Student: The target is an FHA domain-containing protein from Myxococcus, possibly just one domain of it: MSQIAVHIEDTRTGQVETRYVDNLEARCSRETGIVIGSAEDCDIVLTSPDVCAHHARWYPGGYHRFVLLLDEDAVIHNSRGDPYRGGETLRVDHRPFQIGPFIISI

The starting binder is a nanobody, numbered sequentially along its chain rather than by an antibody scheme: QVQLQESGGGLVQAGGSLRLSCAASGGTNFIQVTGWFRQAPGKEREFVAASTRITGRTYYADSVRGRFTISRDNAKNTVYLEMNSLKPEDTAVYYCAASEDIEIDALNPSRYEFWGQGTQVTVSS

A model of the two together, with the target as the first chain:
């Protein structure tokens, strides 16, 4: 039984929320990865004008953890402030990444 | 980028106490681990203590366990090392270090990306 604790820090308030998501190795009925976005059907729902309905798919279970940006308008920043845009893949491994005002970490 | 500044070093008698501070600035929301290391003259830099920013897990070297306490004030982006029951063997330059990678070996100084300049602690007998 494996779950990943995901920390969501809202930079507007400084509040940190912890959500637990299943380790995706056992997802036989869906594509692997955790879907992040503003739509209610996402695995992690983030509400902000800067978050697309289906913003990104995060693959935290691999050796090199990646985030695939799903929407052409999606933007994700690394800790240096470098933007990554729709269609790109960002290698995050065990480091935080930023979607709109939210910093996502394990 | 993250910048770290230590303070609170000084001269103290054996058995005394001292509190070090490590103030972080820059992309502080991306820090995952903060650690304290020390280096005495002629010796290799050694691990002292570390703490994770979000969950607050702590790690201590065996030589300081029970005497030193690492803590943090996230509102001030500051990590503290409270050193009690100090011994002459604790004399060293103390360095604060930080990493954005939660999966590092917290005891390994080569895994830390950001370093302060160090603060001298001298424990007299």
């Amino acid at each position: 039984m494996s779950q990943i604790a995901v920390h969501i820090e809202d930079t507007r308030t400084g509040q940190v929320e912890t959500r637990y998501v299943d380790n995706l190795e056992a997802r036989c009925s869906r594509e692997t990865g955790i879907v992040i976005g503003s739509a209610e059907d996402c695995d992690i729902v983030l509400t902000s004008p800067d978050v697309c309905a289906h913003h990104a798919r995060w693959y935290p279970g691999g050796y090199h953890r990646f985030v695939l940006l799903l929407d052409e308008d999606a933007v994700i920043h690394n800790s240096r402030g470098d933007p990554y845009r729709g269609g790109e893949t960002l290698r995050v491994d065990h480091r935080p990444f930023q979607i709109g005002p939210f910093i996502i970490s394990i | 980028q993250v910048q770290l500044q230590e303070s609170g070093g000084g001269l103290v008698q054996a058995g005394g106490s001292l509190r070090l501070s490590c103030a972080a600035s820059g992309g502080t929301n991306f820090i995952q681990v903060t650690g304290w290391f020390r280096q005495a003259p002629g010796k290799e830099r050694e691990f002292v203590a570390a703490s994770t920013r979000i969950t607050g897990r702590t790690y201590y070297a065996d030589s300081v366990r029970g005497r030193f306490t690492i803590s943090r004030d996230n509102a001030k982006n500051t990590v503290y090392l409270e050193m009690n029951s100090l011994k002459p063997e604790d004399t060293a330059v103390y360095y604060c270090a930080a990493s954005e990678d939660i999966e590092i070996d917290a005891l390994n100084p080569s895994r830390y990306e950001f370093w302060g300049q160090g603060t001298q602690v001298t424990v007299s007998s």

Where do they meet?

Tutor: The site includes target strand residues H7, E9, V16, N78 and I103, and loop residues S79, H94, R95 and P96. The binder approaches with N29, F30 and Q32 in CDR1, R53 and I54 in CDR2, and E100 through E103 plus E113 in CDR3. Every structure and outcome here is a model's prediction, not an experimental finding.

Student: Each round changes the current lead, beginning with this design. Is predicted binding better after F30A, or not?

Tutor: Not. It's much worse. The binder's F30 rests against target N78, S79, P96 and I103, and with alanine the model finds no convincing placement. A methyl group probably leaves too much of that patch uncovered.

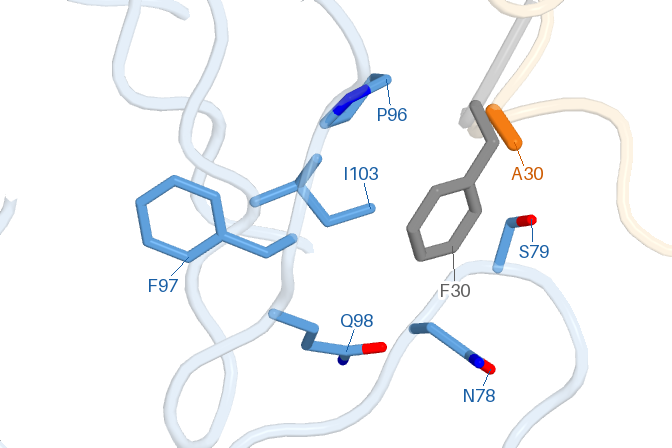
F30A overlaid on the earlier pose near target N78, S79, P96 and I103, with the old side chain gray, the new one orange and target residues blue. Throughout, dashed lines are the polar contacts of just the one model drawn; the text counts only contacts that most of the models share.

Student: What's the verdict on F30E?

Tutor: Unfavourable, with far weaker predicted binding and again no reliable pose. Glutamate is longer than alanine, but it likely makes a poor substitute for a ring, putting a charge against the target's nonpolar P96 and I103.

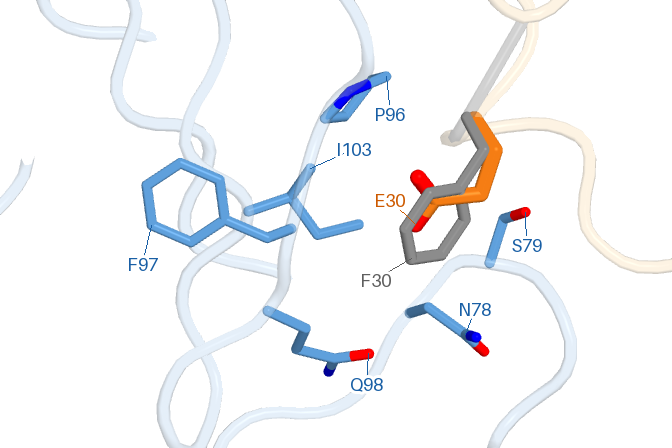
F30E overlaid on the earlier pose, with target N78, S79, P96 and I103.

Student: Would N29P strengthen the binder's grip?

Tutor: No, it weakens the modelled grip greatly. The binder's N29 hydrogen-bonds to target E9 and lies against both E9 and I103. With proline, the docking becomes uncertain. Proline cannot donate a hydrogen bond, and it may also distort CDR1.

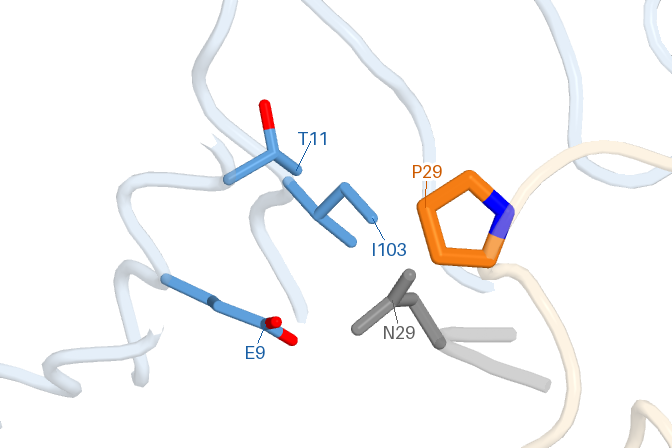
N29P beside target E9, T11 and I103.

Student: Predict the direction in which R53Y shifts affinity.

Tutor: Downward; affinity likely drops sharply. R53 in CDR2 forms a salt bridge with target E9, while the tyrosine variant has no trustworthy pose. Removing the positive charge facing E9 is a plausible part of the cost.

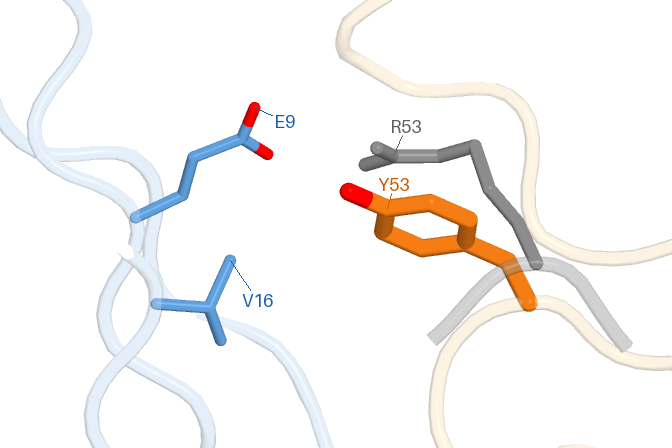
R53Y overlaid on the earlier pose, with target E9 and V16.

Student: Is predicted binding better after F30W, or not?

Tutor: Better, yes. Tryptophan keeps phenylalanine's contacts with target N78, S79, P96 and I103 and extends to F97 and Q98, although the binder's I54 loses touch with target V16. Taken with alanine and glutamate, this suggests that the patch favors a broad aromatic surface. The W30 design becomes the current lead.

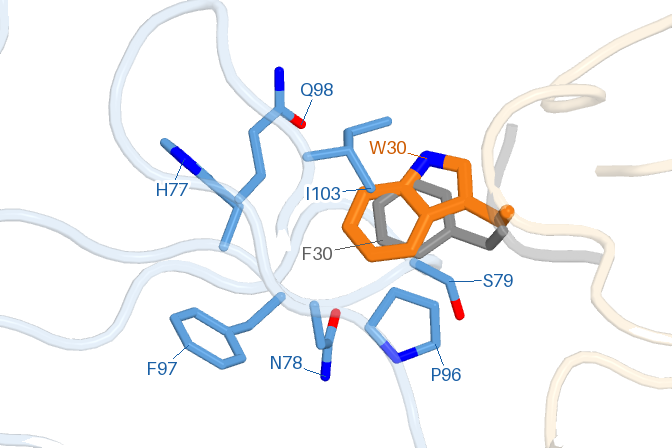
F30W among target N78, S79, P96, F97, Q98 and I103.

Student: What's the verdict on E113F?

Tutor: Unfavourable, with a large predicted loss of binding. E113 in CDR3 makes a salt bridge with target R95, and with phenylalanine no dependable complex emerges. A ring can stack against arginine, but here it apparently cannot replace the opposite charge.

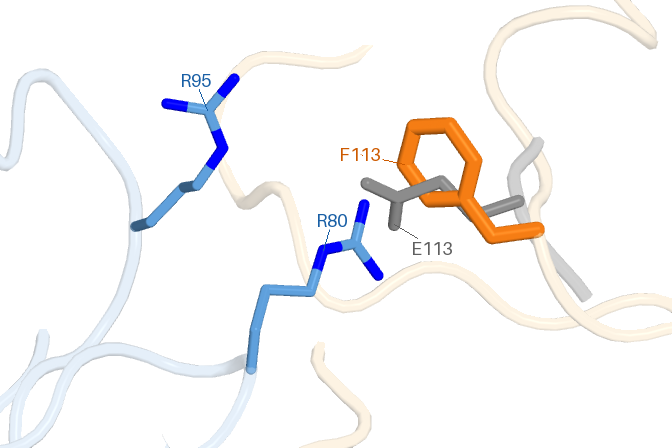
E113F beside target R80 and R95.

Student: Would I102S strengthen the grip?

Tutor: No, predicted binding stays roughly where it was. In the current lead, I102 leans on target H94. Serine instead makes a backbone-to-backbone hydrogen bond with H94, and also hydrogen-bonds to the backbones of H94 and I106. Meanwhile, the binder's D101 stops packing against target R95. The polar gains may simply offset the lost packing, and the lead keeps I102.

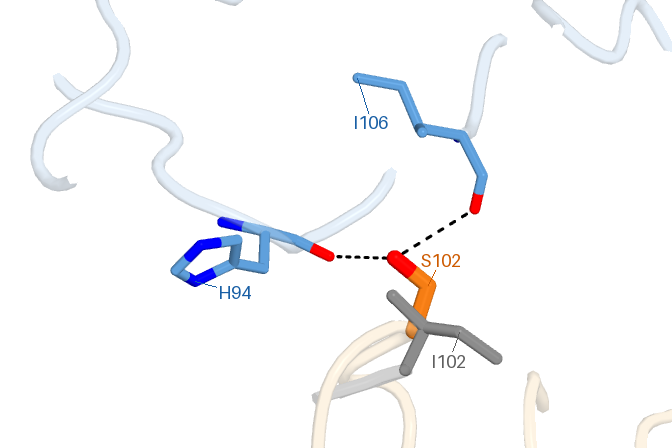
I102S beside target H94 and I106.

Student: Predict which way I102L shifts affinity.

Tutor: Downward; affinity likely drops. Leucine has the backbone hydrogen bond to target H94, but loses isoleucine's packing there and lacks serine's extra bonds. The two isomers are similarly hydrophobic, so shape is probably the difference.

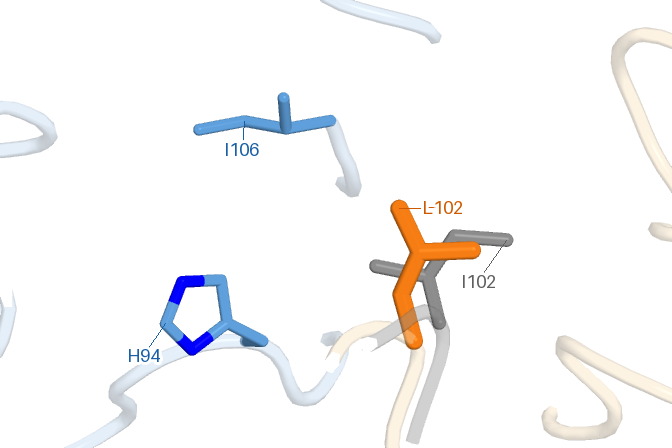
I102L beside target H94 and I106.

Student: Is predicted binding better after I102Y, or not?

Tutor: Better, yes. Where isoleucine touches only target H94, tyrosine spreads across H94, R95, P96, S105 and I106. It also pairs backbone to backbone with H94 and hydrogen-bonds to the backbone of D93. The binder's D101 loses its packing on R95, but the ring's wider coverage seems to outweigh that. Y102 joins W30 in the current lead.

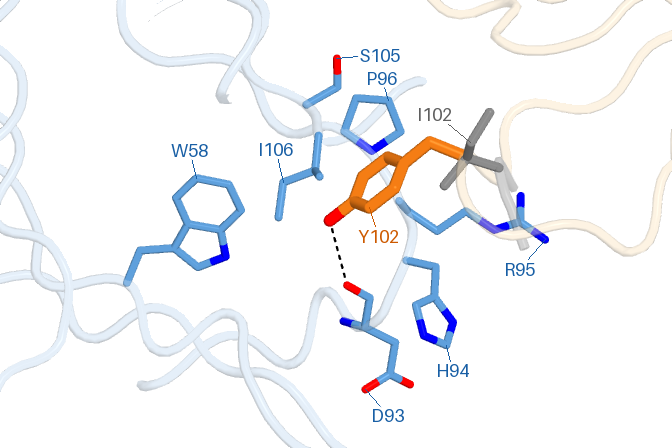
I102Y among target D93, H94, R95, P96, S105 and I106.

Student: What's the verdict on N29D?

Tutor: Unfavourable, with much weaker predicted binding. Asparagine's contacts with target E9 and I103 give way to an unresolved docking. Aspartate has nearly the same shape, but replaces a hydrogen-bond donor with a negative charge next to E9. Both this result and the proline result fit a need for that donor.

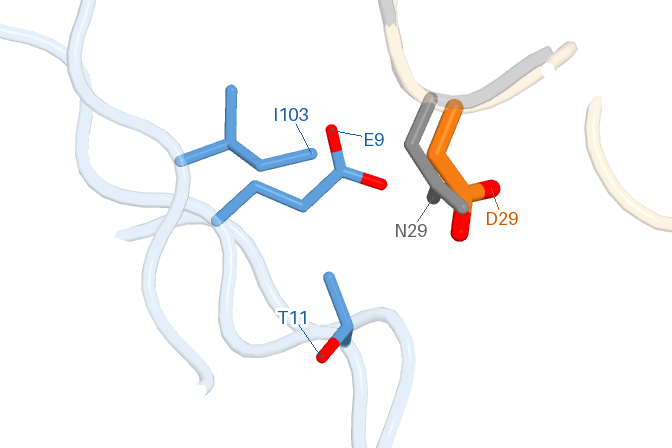
N29D overlaid on the earlier pose, with target E9, T11 and I103.

Student: Would D101F strengthen the grip?

Tutor: No, it is expected to weaken the grip severely. The binder's D101 now only grazes target H94 and R95, yet phenylalanine leaves the model unsure where the binder sits. Such light contacts don't explain so large a loss. Negative charge near R95 may matter, or the ring may disturb CDR3.

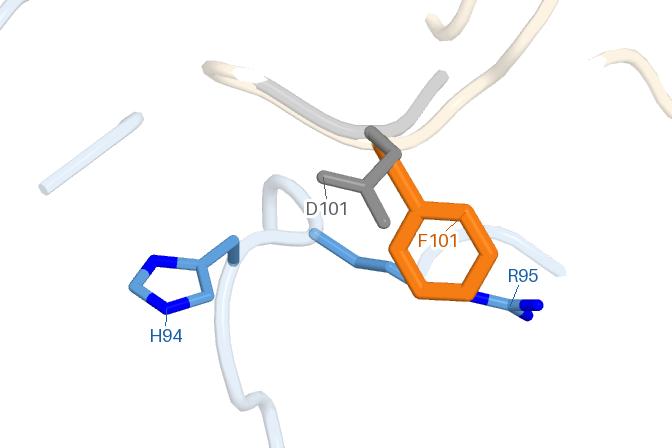
D101F beside target H94 and R95.

Student: Predict the direction in which Q32L shifts affinity.

Tutor: Downward; affinity likely falls a long way. Q32 in CDR1 sits against target P96, and the leucine variant settles into no credible pose. Leucine might seem a natural partner for proline, so that contact doesn't account for the result.

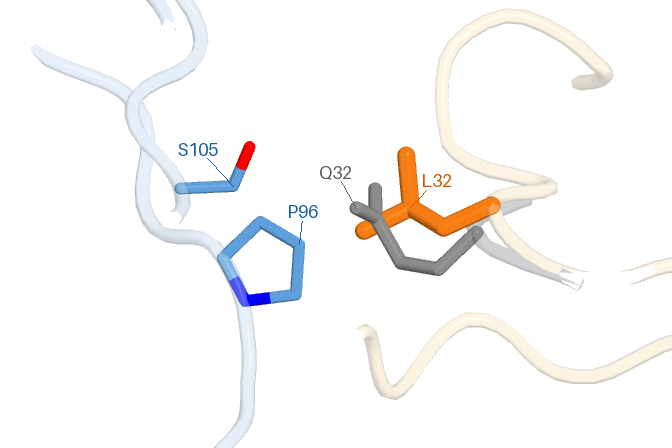
Q32L overlaid on the earlier pose, with target P96 and S105.

Student: Is predicted binding better after D101E, or not?

Tutor: Better, yes. Aspartate only brushes target R95, whereas glutamate packs against it and forms a salt bridge. The extra methylene presumably brings the charge within reach, something phenylalanine cannot offer. The binder's Y102 gives up its hydrogen bond to target D93, but the design still comes out ahead, and the current lead now carries W30, E101 and Y102.

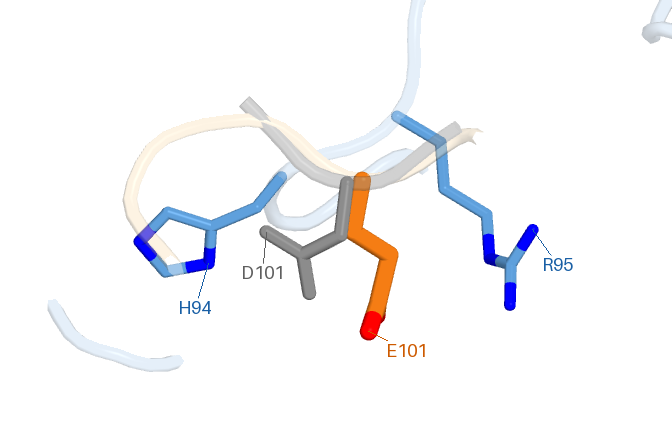
D101E beside target H94 and R95.

Student: What's the verdict on R53K?

Tutor: Unfavourable, with far weaker predicted binding. Lysine keeps arginine's salt bridge to target E9, so the contacts leave this unexplained. Arginine's flat guanidinium group may offer a geometry that neither lysine nor tyrosine matches.

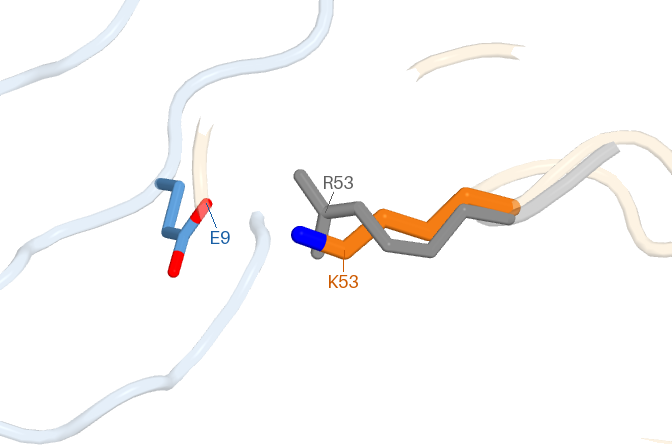
R53K beside target E9.

Student: Would Y102H strengthen the grip?

Tutor: No, the computed grip is much weaker. Histidine retains the packing and backbone pairing with target H94, and adds hydrogen bonds to the backbones of H94 and I106. However, it loses tyrosine's packing on R95, P96, S105 and I106. The binder's E101 gains contact with H94, while its E103 loses a salt bridge that the current lead makes to target R65. As with serine, hydrogen bonds seem unable to match tyrosine's coverage.

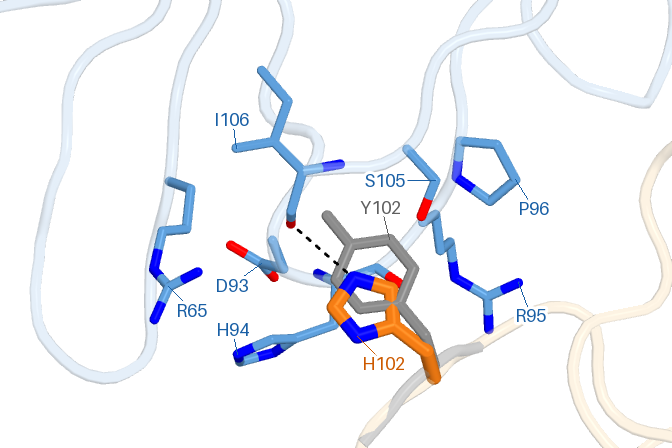
Y102H among target R65, H94, R95, P96, S105 and I106.

Student: Predict which way Y102R shifts affinity.

Tutor: Downward; affinity likely drops steeply. Of tyrosine's contacts, arginine keeps only the backbone bond to target H94. The binder's E101 again gains contact with H94, but E100 loses its salt bridge to R95, and E103 loses both its bridge to R65 and its hydrogen bond to H94. Besides the lost packing, a positive charge near the target's arginines may unsettle these acidic neighbours.

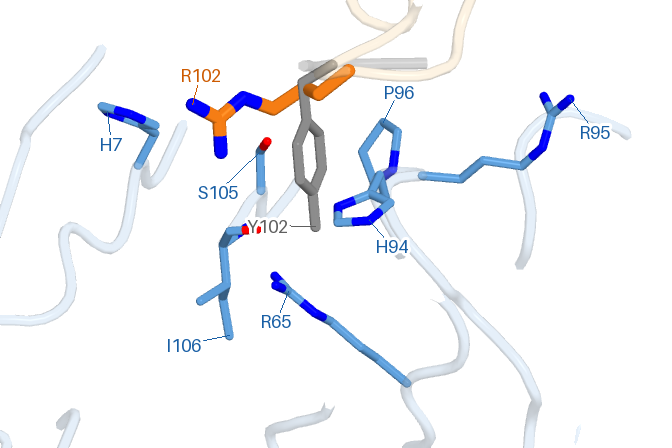
Y102R among target R65, H94, R95, P96, S105 and I106.

Student: Which design comes out best overall?

Tutor: The one carrying F30W, I102Y and D101E. It has a confidently modelled interface and is predicted to bind far better than the start: QVQLQESGGGLVQAGGSLRLSCAASGGTNWIQVTGWFRQAPGKEREFVAASTRITGRTYYADSVRGRFTISRDNAKNTVYLEMNSLKPEDTAVYYCAASEEYEIDALNPSRYEFWGQGTQVTVSS

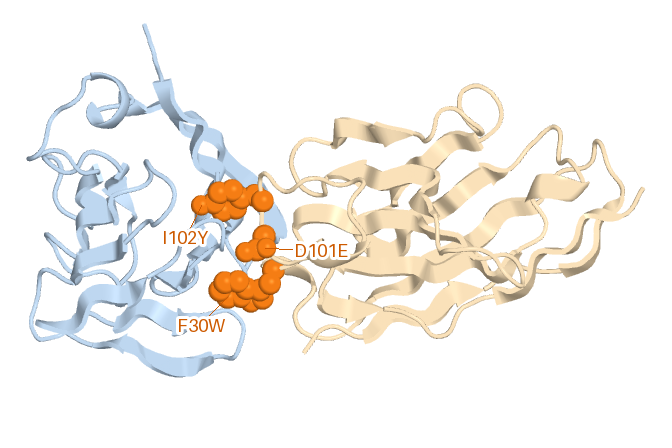
The whole final complex, with the target pale blue, the binder pale orange and the side chains that differ from the start as orange spheres.

Student: So what does this target want from a binder?

Tutor: The predictions favor large aromatic side chains at two binder positions. Tryptophan at 30 covers target N78, S79, P96 through Q98, and I103. Tyrosine at 102 covers H94 through P96, S105 and I106, while its backbone pairs with H94.

Around target R95, they favor acidic side chains, with glutamate at binder positions 101 and 113. The binder's E100 also bridges to R95, and E103 to R65, though neither is varied here. Facing target E9, they favor asparagine at 29 and specifically arginine at 53. Glutamine at 32 is worth keeping too, even though the reason is unclear.

They argue against a small or acidic residue at 30, proline or aspartate at 29, leucine at 32, and phenylalanine in place of the acids at 101 or 113. At 102, none of the other residues tried matches tyrosine, and histidine and arginine are costly replacements for it. Even a conservative swap needs checking, since D101E improves predicted binding while R53K and N29D sharply reduce it.